# Mutations in a minibinder against a glyoxalase-like domain-containing protein

The target was a glyoxalase-like domain-containing protein.

Target sequence: MVLDAHDAHDLAGFYLRLLGYQVRAEEPDWLLIGPPPGTEGLALAFETEPEYTRPVWPTRKPGEQQMMLHLDIEVDDLEGETRRAVAEGATLAEHQPQDDVRVLFDPAGHPFCLWTETPRETSQETSRQTGQ

Starting binder sequence: QPIYRVSASFKVPGGIPIAMQAKGGNIEILPFPVPANQDPDDDSEELREELDAIIDRYAPSFSPKLRRKAKKLYKHHRKIYYGQ

This is the structural model for those sequences.
Amino acid sequence: MVLDAHDAHDLAGFYLRLLGYQVRAEEPDWLLIGPPPGTEGLALAFETEPEYTRPVWPTRKPGEQQMMLHLDIEVDDLEGETRRAVAEGATLAEHQPQDDVRVLFDPAGHPFCLWTETPRETSQETSRQTGQ
Amino acid sequence: QPIYRVSASFKVPGGIPIAMQAKGGNIEILPFPVPANQDPDDDSEELREELDAIIDRYAPSFSPKLRRKAKKLYKHHRKIYYGQ
């Protein structure tokens, strides 16, 4: 999967920090990163596009470019990983259609999702019972 | 560090497919039919039966955990792509 950005190295740096991925190949205007050895995951490539413009999501007007694909990143701690992603340079989207998913934009404006299988009610119940 | 499972989803002609998986650093498009129910607001028993029937026929080897994940992601993707 290839992500365009104004600077491929800057955007790749965000995902290296977020995912703990490793550089597999590197050129002046292109990078390939992938999971550490023994871990499965989608490899990501990044390409410098000098005329890059930010995508729009959600689309609100006829004729706006629709999102055709996005990354999904399964995490164990949705709230903690959302905070960390924002600290690393992501932006939380205003539109959030589901409680157990978070839609964010990476530093180049690509929408992506953090999501979890872990039930939220169990975590909330434990916090309330322990004196929140 | 927590374990991150990185995948992607995309639209195809006819809507959102049930499952896409990362394998060897790539996405493998499974030969699943696109579910007929693409309504982001439908969470009926009929939807669940359709998704289970597709998985049973095309990926009977899915573990119970992988089945749950595939169905959860499909429901989520309908909202992301169509639930504006």

Every structure and binding effect described here was predicted by computation rather than measured.

## Round 1: Val6Leu

Predicted engagement of the target by the Val6Leu variant was essentially unchanged. On the binder's first strand, valine had touched target Leu19, Tyr21, Leu42 and Ile73. The longer leucine reached target Leu44 and Leu71 but gave up Leu19 and a backbone hydrogen bond with Leu42. The trade appeared even, and valine stayed.

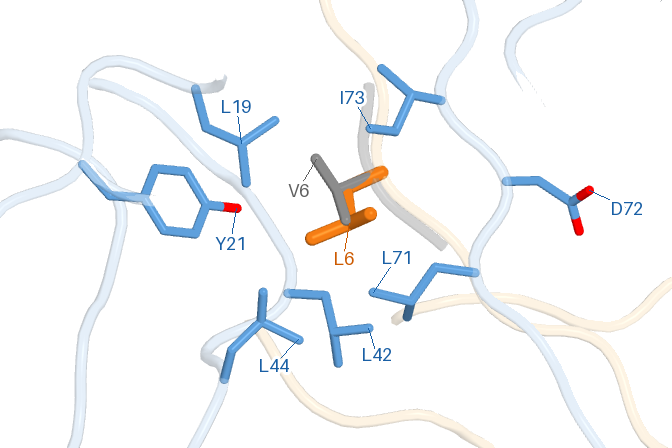
Val6Leu, with the old side chain gray, the new one orange, and target residues including Leu19, Leu42, Leu44 and Leu71 blue. Here and below, any dashes link polar atoms that lie close in one sampled model; a bond that most other predictions lack is treated as absent in the text.

## Round 2: Ile27Val

As a result of Ile27Val, predicted affinity held. Either side chain in this binder loop rested against target Leu42. A few contacts elsewhere disappeared at no evident cost, including a backbone hydrogen bond between binder Gly25 and target Ala43. Isoleucine was kept.

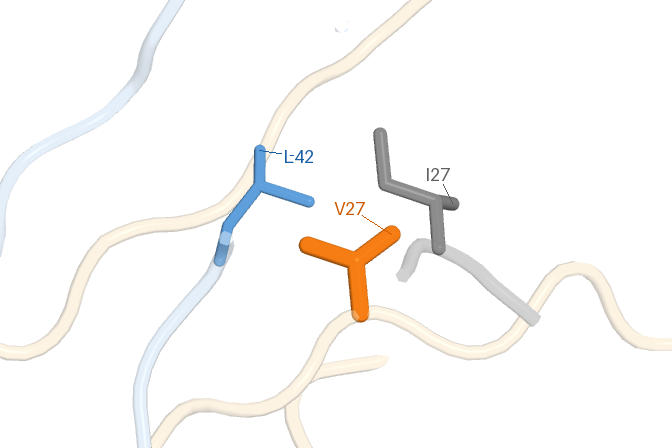
Ile27Val beside target Leu42.

## Round 3: Tyr81Val

Consider Tyr81Val, which hurt predicted binding. On the binder's second helix, tyrosine had lain against target Met67 through His70 and hydrogen-bonded to that histidine. The variant could not be placed reliably on the target, so its contacts were unknown, and it was set aside.

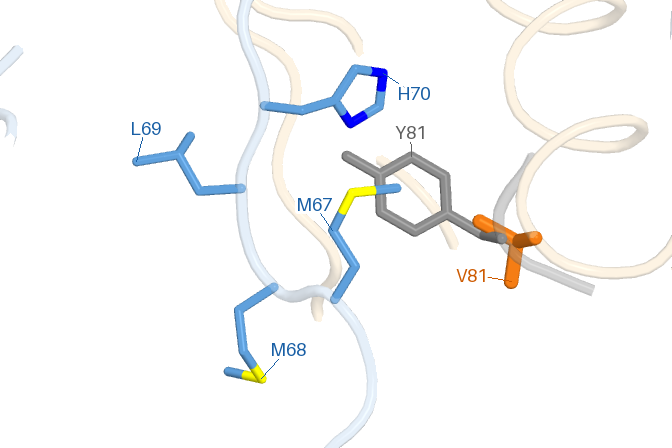
Tyr81Val with target Met67, Met68, Leu69 and His70.

## Round 4: Lys69His

Modelled binding after Lys69His was worse than that of the running best. From the binder's second helix, lysine had formed a salt bridge with target Glu74 and touched Trp115 and Glu117. Histidine, shorter and mostly neutral, probably could not replace that charge pairing, although no dependable structure was available to confirm this. Lysine stayed.

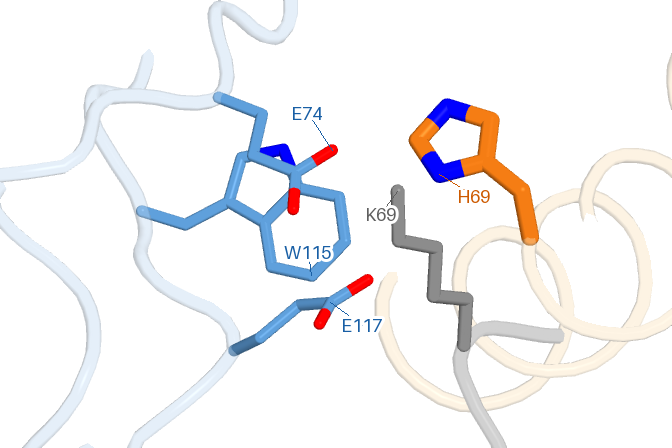
Lys69His with target Glu74, Trp115 and Glu117.

## Round 5: Tyr81Gln

With Tyr81Gln in place, predicted binding was about the same as for the running best. Glutamine kept none of tyrosine's steady contacts, so losing them could not by itself explain the valine result. One possibility is that glutamine suits a helix better than valine, which branches close to the backbone. The starting design remained the running best.

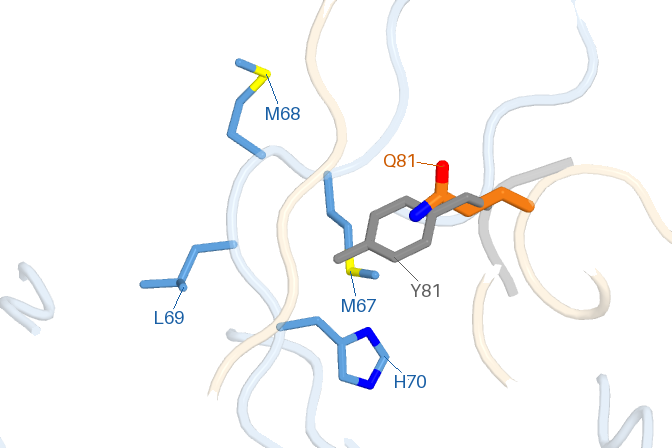
Tyr81Gln with target Met67 through His70.

## Round 6: Arg5Tyr

Predicted engagement of the target by the Arg5Tyr variant intensified greatly. This first-strand position kept its backbone hydrogen bond with target Glu74 but exchanged a salt bridge to that residue for packing against target Glu40 and Gly41. Binder Lys23 also gained contact with target Gly38, among other shifts.

Glycine leaves the backbone exposed, and a flat ring lying against this target loop may have been worth more than the charge pair. The variant became the running best.

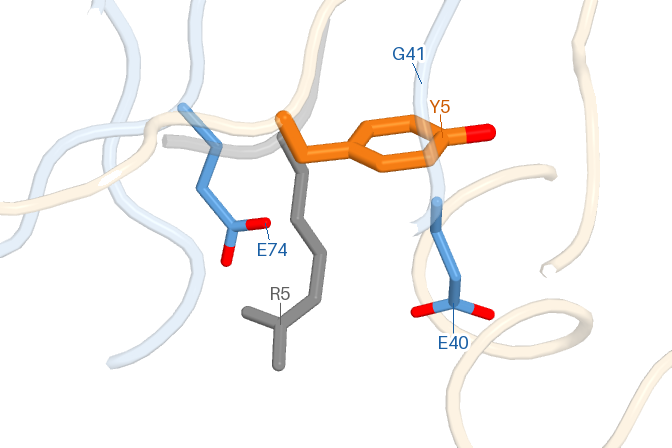
Arg5Tyr with target Glu40, Gly41 and Glu74.

## Round 7: Lys79Gly

Following Lys79Gly, computed affinity held steady. Lysine, late in the binder's second helix, had leaned on target Gln98, whereas glycine only grazed Pro97 and Gln98. The side chain seemed to contribute little, but it was retained.

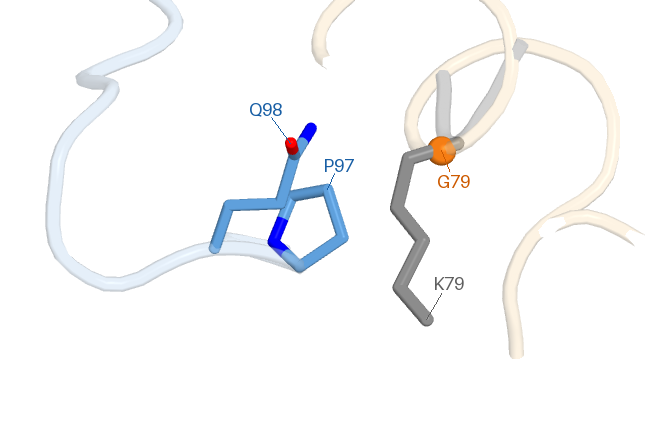
Lys79Gly near target Pro97 and Gln98.

## Round 8: His77Asp

Consider His77Asp, which helped predicted binding. On the binder's second helix, histidine had touched target His70 and Asp72 and hydrogen-bonded to Asp72. Aspartate bonded to His70 instead. Nearby, binder His76 switched its hydrogen bond from target Gln98 to Asp100, and binder Ile80 gained contact with target Met67 and Cys113.

These changes apparently outweighed the cost of placing a negative charge near target Asp72. The mutation joined Arg5Tyr in the running best.

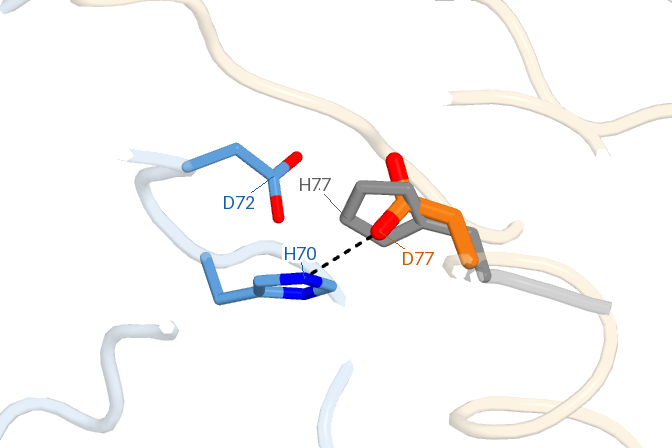
His77Asp with target His70 and Asp72.

## Round 9: Tyr5His

Predicted binding after Tyr5His was far worse than that of the running best. Histidine preserved the strand's backbone bond with target Glu74 but lost the packing against Glu40 and Gly41. Its smaller, more polar ring seemed unable to cover that loop, and tyrosine stayed.

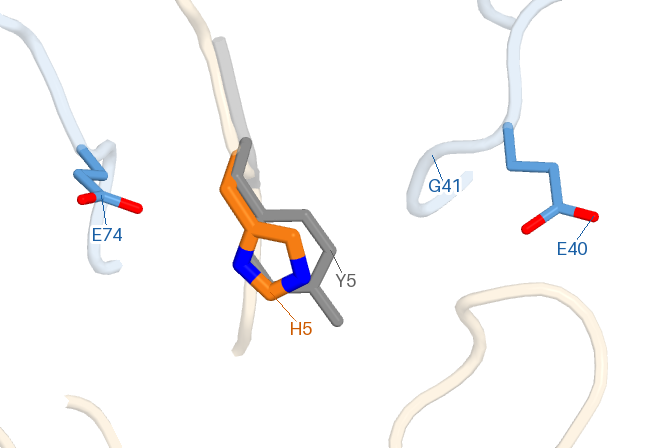
Tyr5His with target Glu40, Gly41 and Glu74.

## Round 10: Lys65Glu

With Lys65Glu in place, modelled binding roughly matched the running best. Neither residue at this second-helix position made lasting contact with the target, which probably explained why reversing the charge mattered so little. The mutation was not kept.

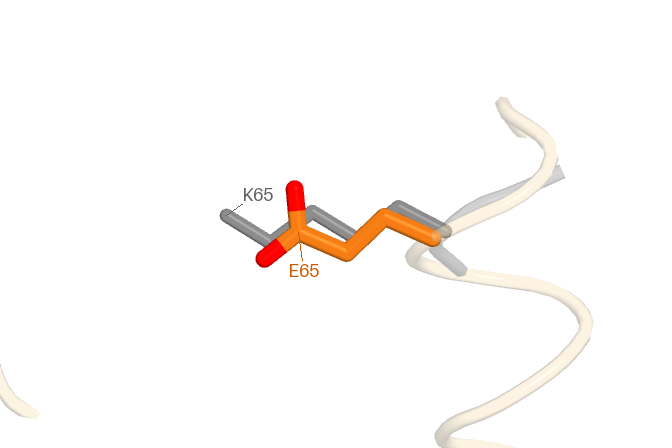
Lys65Glu, with no target residue close enough to draw.

## Round 11: Leu73Gln

Computed engagement of the target by the Leu73Gln variant waned sharply. From the binder's second helix, leucine had pressed against target Asp72 and Trp115. Glutamine hydrogen-bonded to Asp72 but lost the tryptophan, and binder Asp77 stopped packing against target His70. A polar bond was probably poor compensation for hydrophobic contact with a large ring. Leucine stayed.

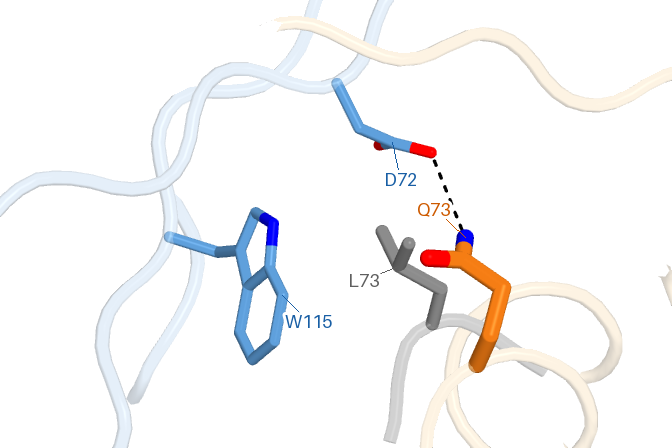
Leu73Gln with target Asp72 and Trp115.

## Round 12: Lys23Pro

After Lys23Pro, predicted affinity held. In this binder loop, lysine had touched target Gly38 and Glu40 and made a backbone hydrogen bond to Glu40, which proline only brushed. New contacts between binder Gln21 and target Gly41 may have offset the loss. The running best was unchanged.

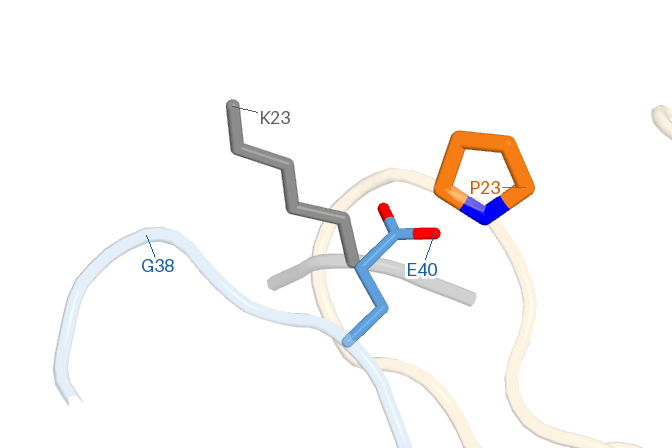
Lys23Pro near target Gly38 and Glu40.

## Round 13: Ile3His

Take Ile3His, which improved predicted binding. In the loop before the binder's first strand, isoleucine had scarcely reached target Leu19. With histidine, the position made a backbone hydrogen bond to target Asp76, and binder Tyr4 regained a hydrogen bond to target Arg84.

The Arg84 bond had also returned in variants that brought no improvement, so the Asp76 bond was the likelier explanation, perhaps through a shift of the loop. The mutation was carried forward.

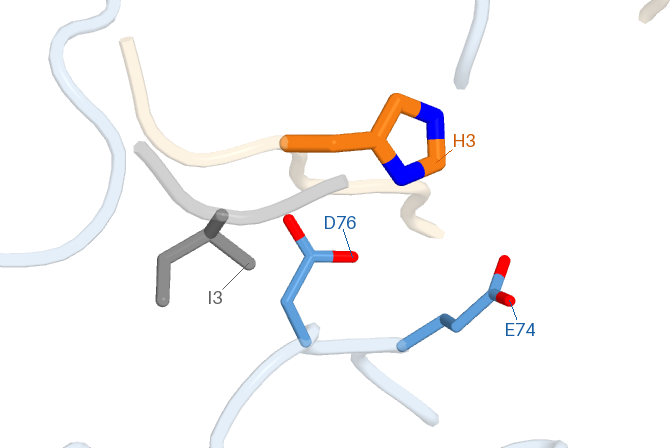
Ile3His with target Glu74 and Asp76, the old binder superimposed on the new pose.

## Round 14: Ala19Ile

Expected binding after Ala19Ile was on par with that of the running best. On the binder's second strand, the larger side chain turned a glancing contact with target Leu42 into real packing. That extra hydrophobic contact brought no evident benefit, and alanine stayed.

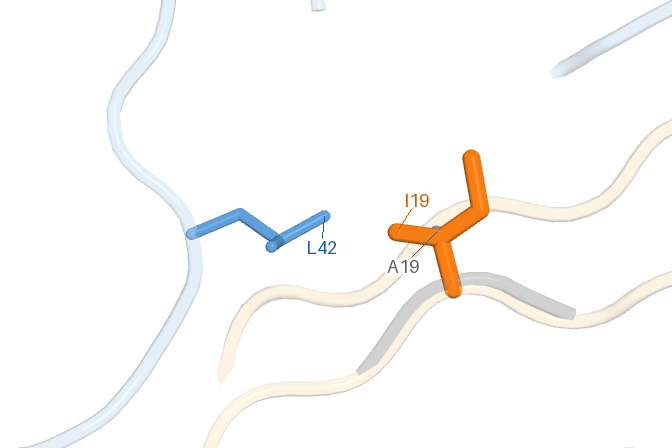
Ala19Ile beside target Leu42.

## Round 15: Gln21Lys

With Gln21Lys in place, predicted binding was about level with the running best. Glutamine in this binder loop had skimmed target Glu40, Gly41 and Leu42. Lysine formed a backbone hydrogen bond with Gly41, while binder Val6 lost contact with target Tyr21. The changes may have cancelled out, and glutamine was kept.

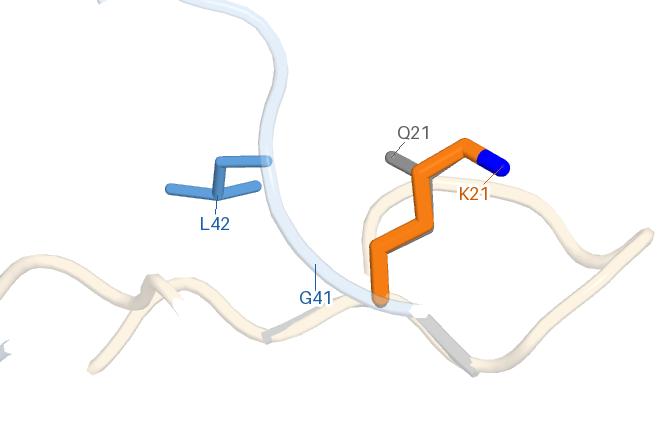
Gln21Lys with target Gly41 and Leu42.

## Round 16: Tyr5Thr

Modelled engagement of the target by the Tyr5Thr variant fell steeply. Like histidine, threonine kept the backbone bond with target Glu74 but lost Glu40 and Gly41. The bond between binder His3 and target Asp76 also disappeared. This supported the inference that position 5 needed a large ring against the target loop, and tyrosine stayed.

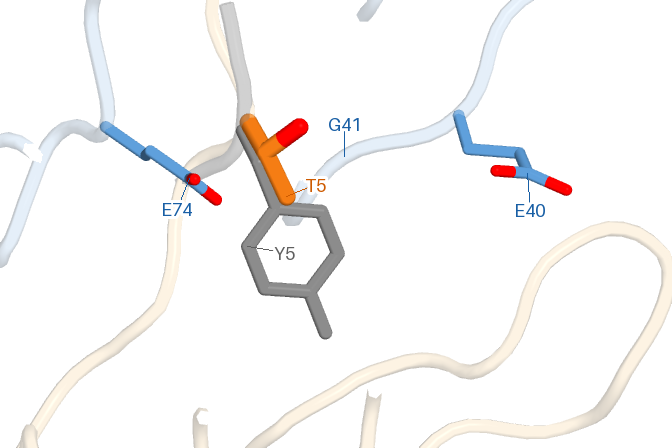
Tyr5Thr with target Glu40, Gly41 and Glu74.

## Round 17: Val34Ile

Following Val34Ile, computed affinity held. This binder loop position had no persistent target contact before or after, so the added carbon presumably had nothing to engage. Valine was retained.

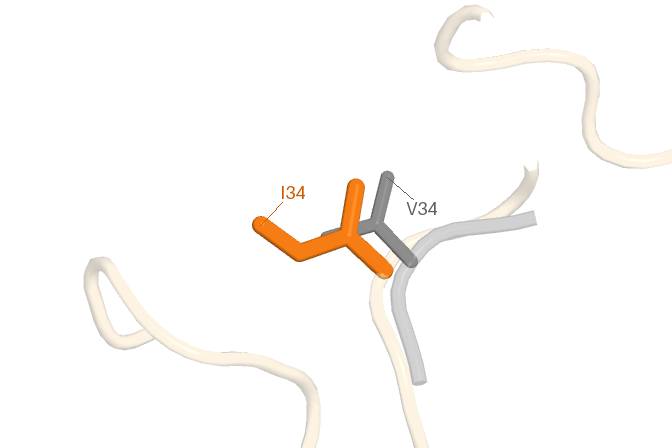
Val34Ile, with no target residue near enough to show.

## Round 18: Arg68Glu

Consider Arg68Glu, which left predicted binding about the same. Arginine on the binder's second helix had formed a salt bridge with target Glu117, while glutamate found no steady partner. Water competes for charged groups, which may explain why the bridge was dispensable. The mutation was not adopted.

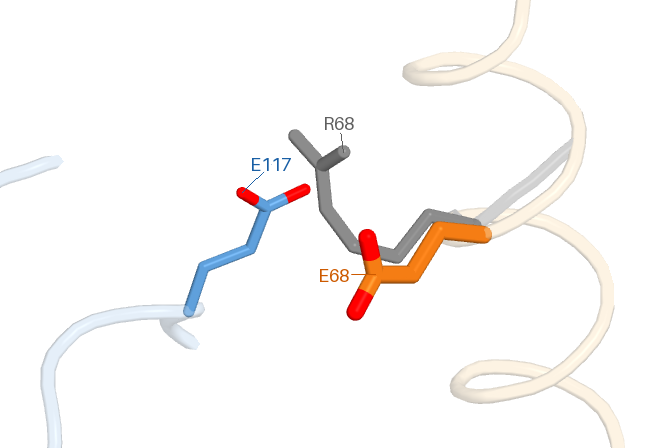
Arg68Glu with target Glu117.

## The resulting design

The best design overall carried Ile3His, Arg5Tyr and His77Asp. It was predicted to bind far better than the start, and its interface was modelled with confidence.

Final binder sequence: QPHYYVSASFKVPGGIPIAMQAKGGNIEILPFPVPANQDPDDDSEELREELDAIIDRYAPSFSPKLRRKAKKLYKHDRKIYYGQ

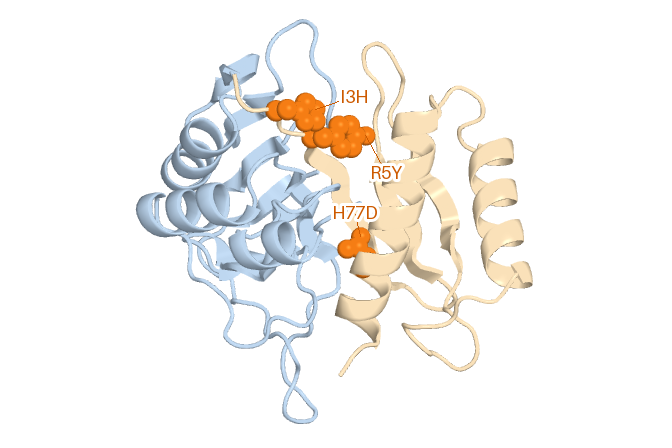
The final complex, with the target pale blue, the binder pale orange, and the side chains that differ from the start as orange spheres.

## What this target wants from a binder

The predictions favored a binder strand whose backbone paired with target Glu74, Asp72, His70 and Met68 through positions 5, 7, 9 and 11. Tyrosine was much the best residue tried at binder position 5, apparently because its ring covered target Glu40 and Gly41. Just before the strand, histidine at position 3 was preferred to isoleucine and came with a backbone bond to target Asp76.

Along the binder's second helix, the predictions favored a long, positive side chain at position 69 for target Glu74, hydrophobic leucine at 73 for target Trp115, and a hydrogen-bonding aspartate at 77 for target His70. Binder positions 6, 19, 21, 23, 27, 34, 65, 68 and 79 each tolerated the one substitution tried, and position 81 tolerated glutamine.

The choices to avoid in the binder, according to these predictions, were arginine, histidine or threonine at position 5, histidine at 69, polar glutamine at 73, and valine at 81.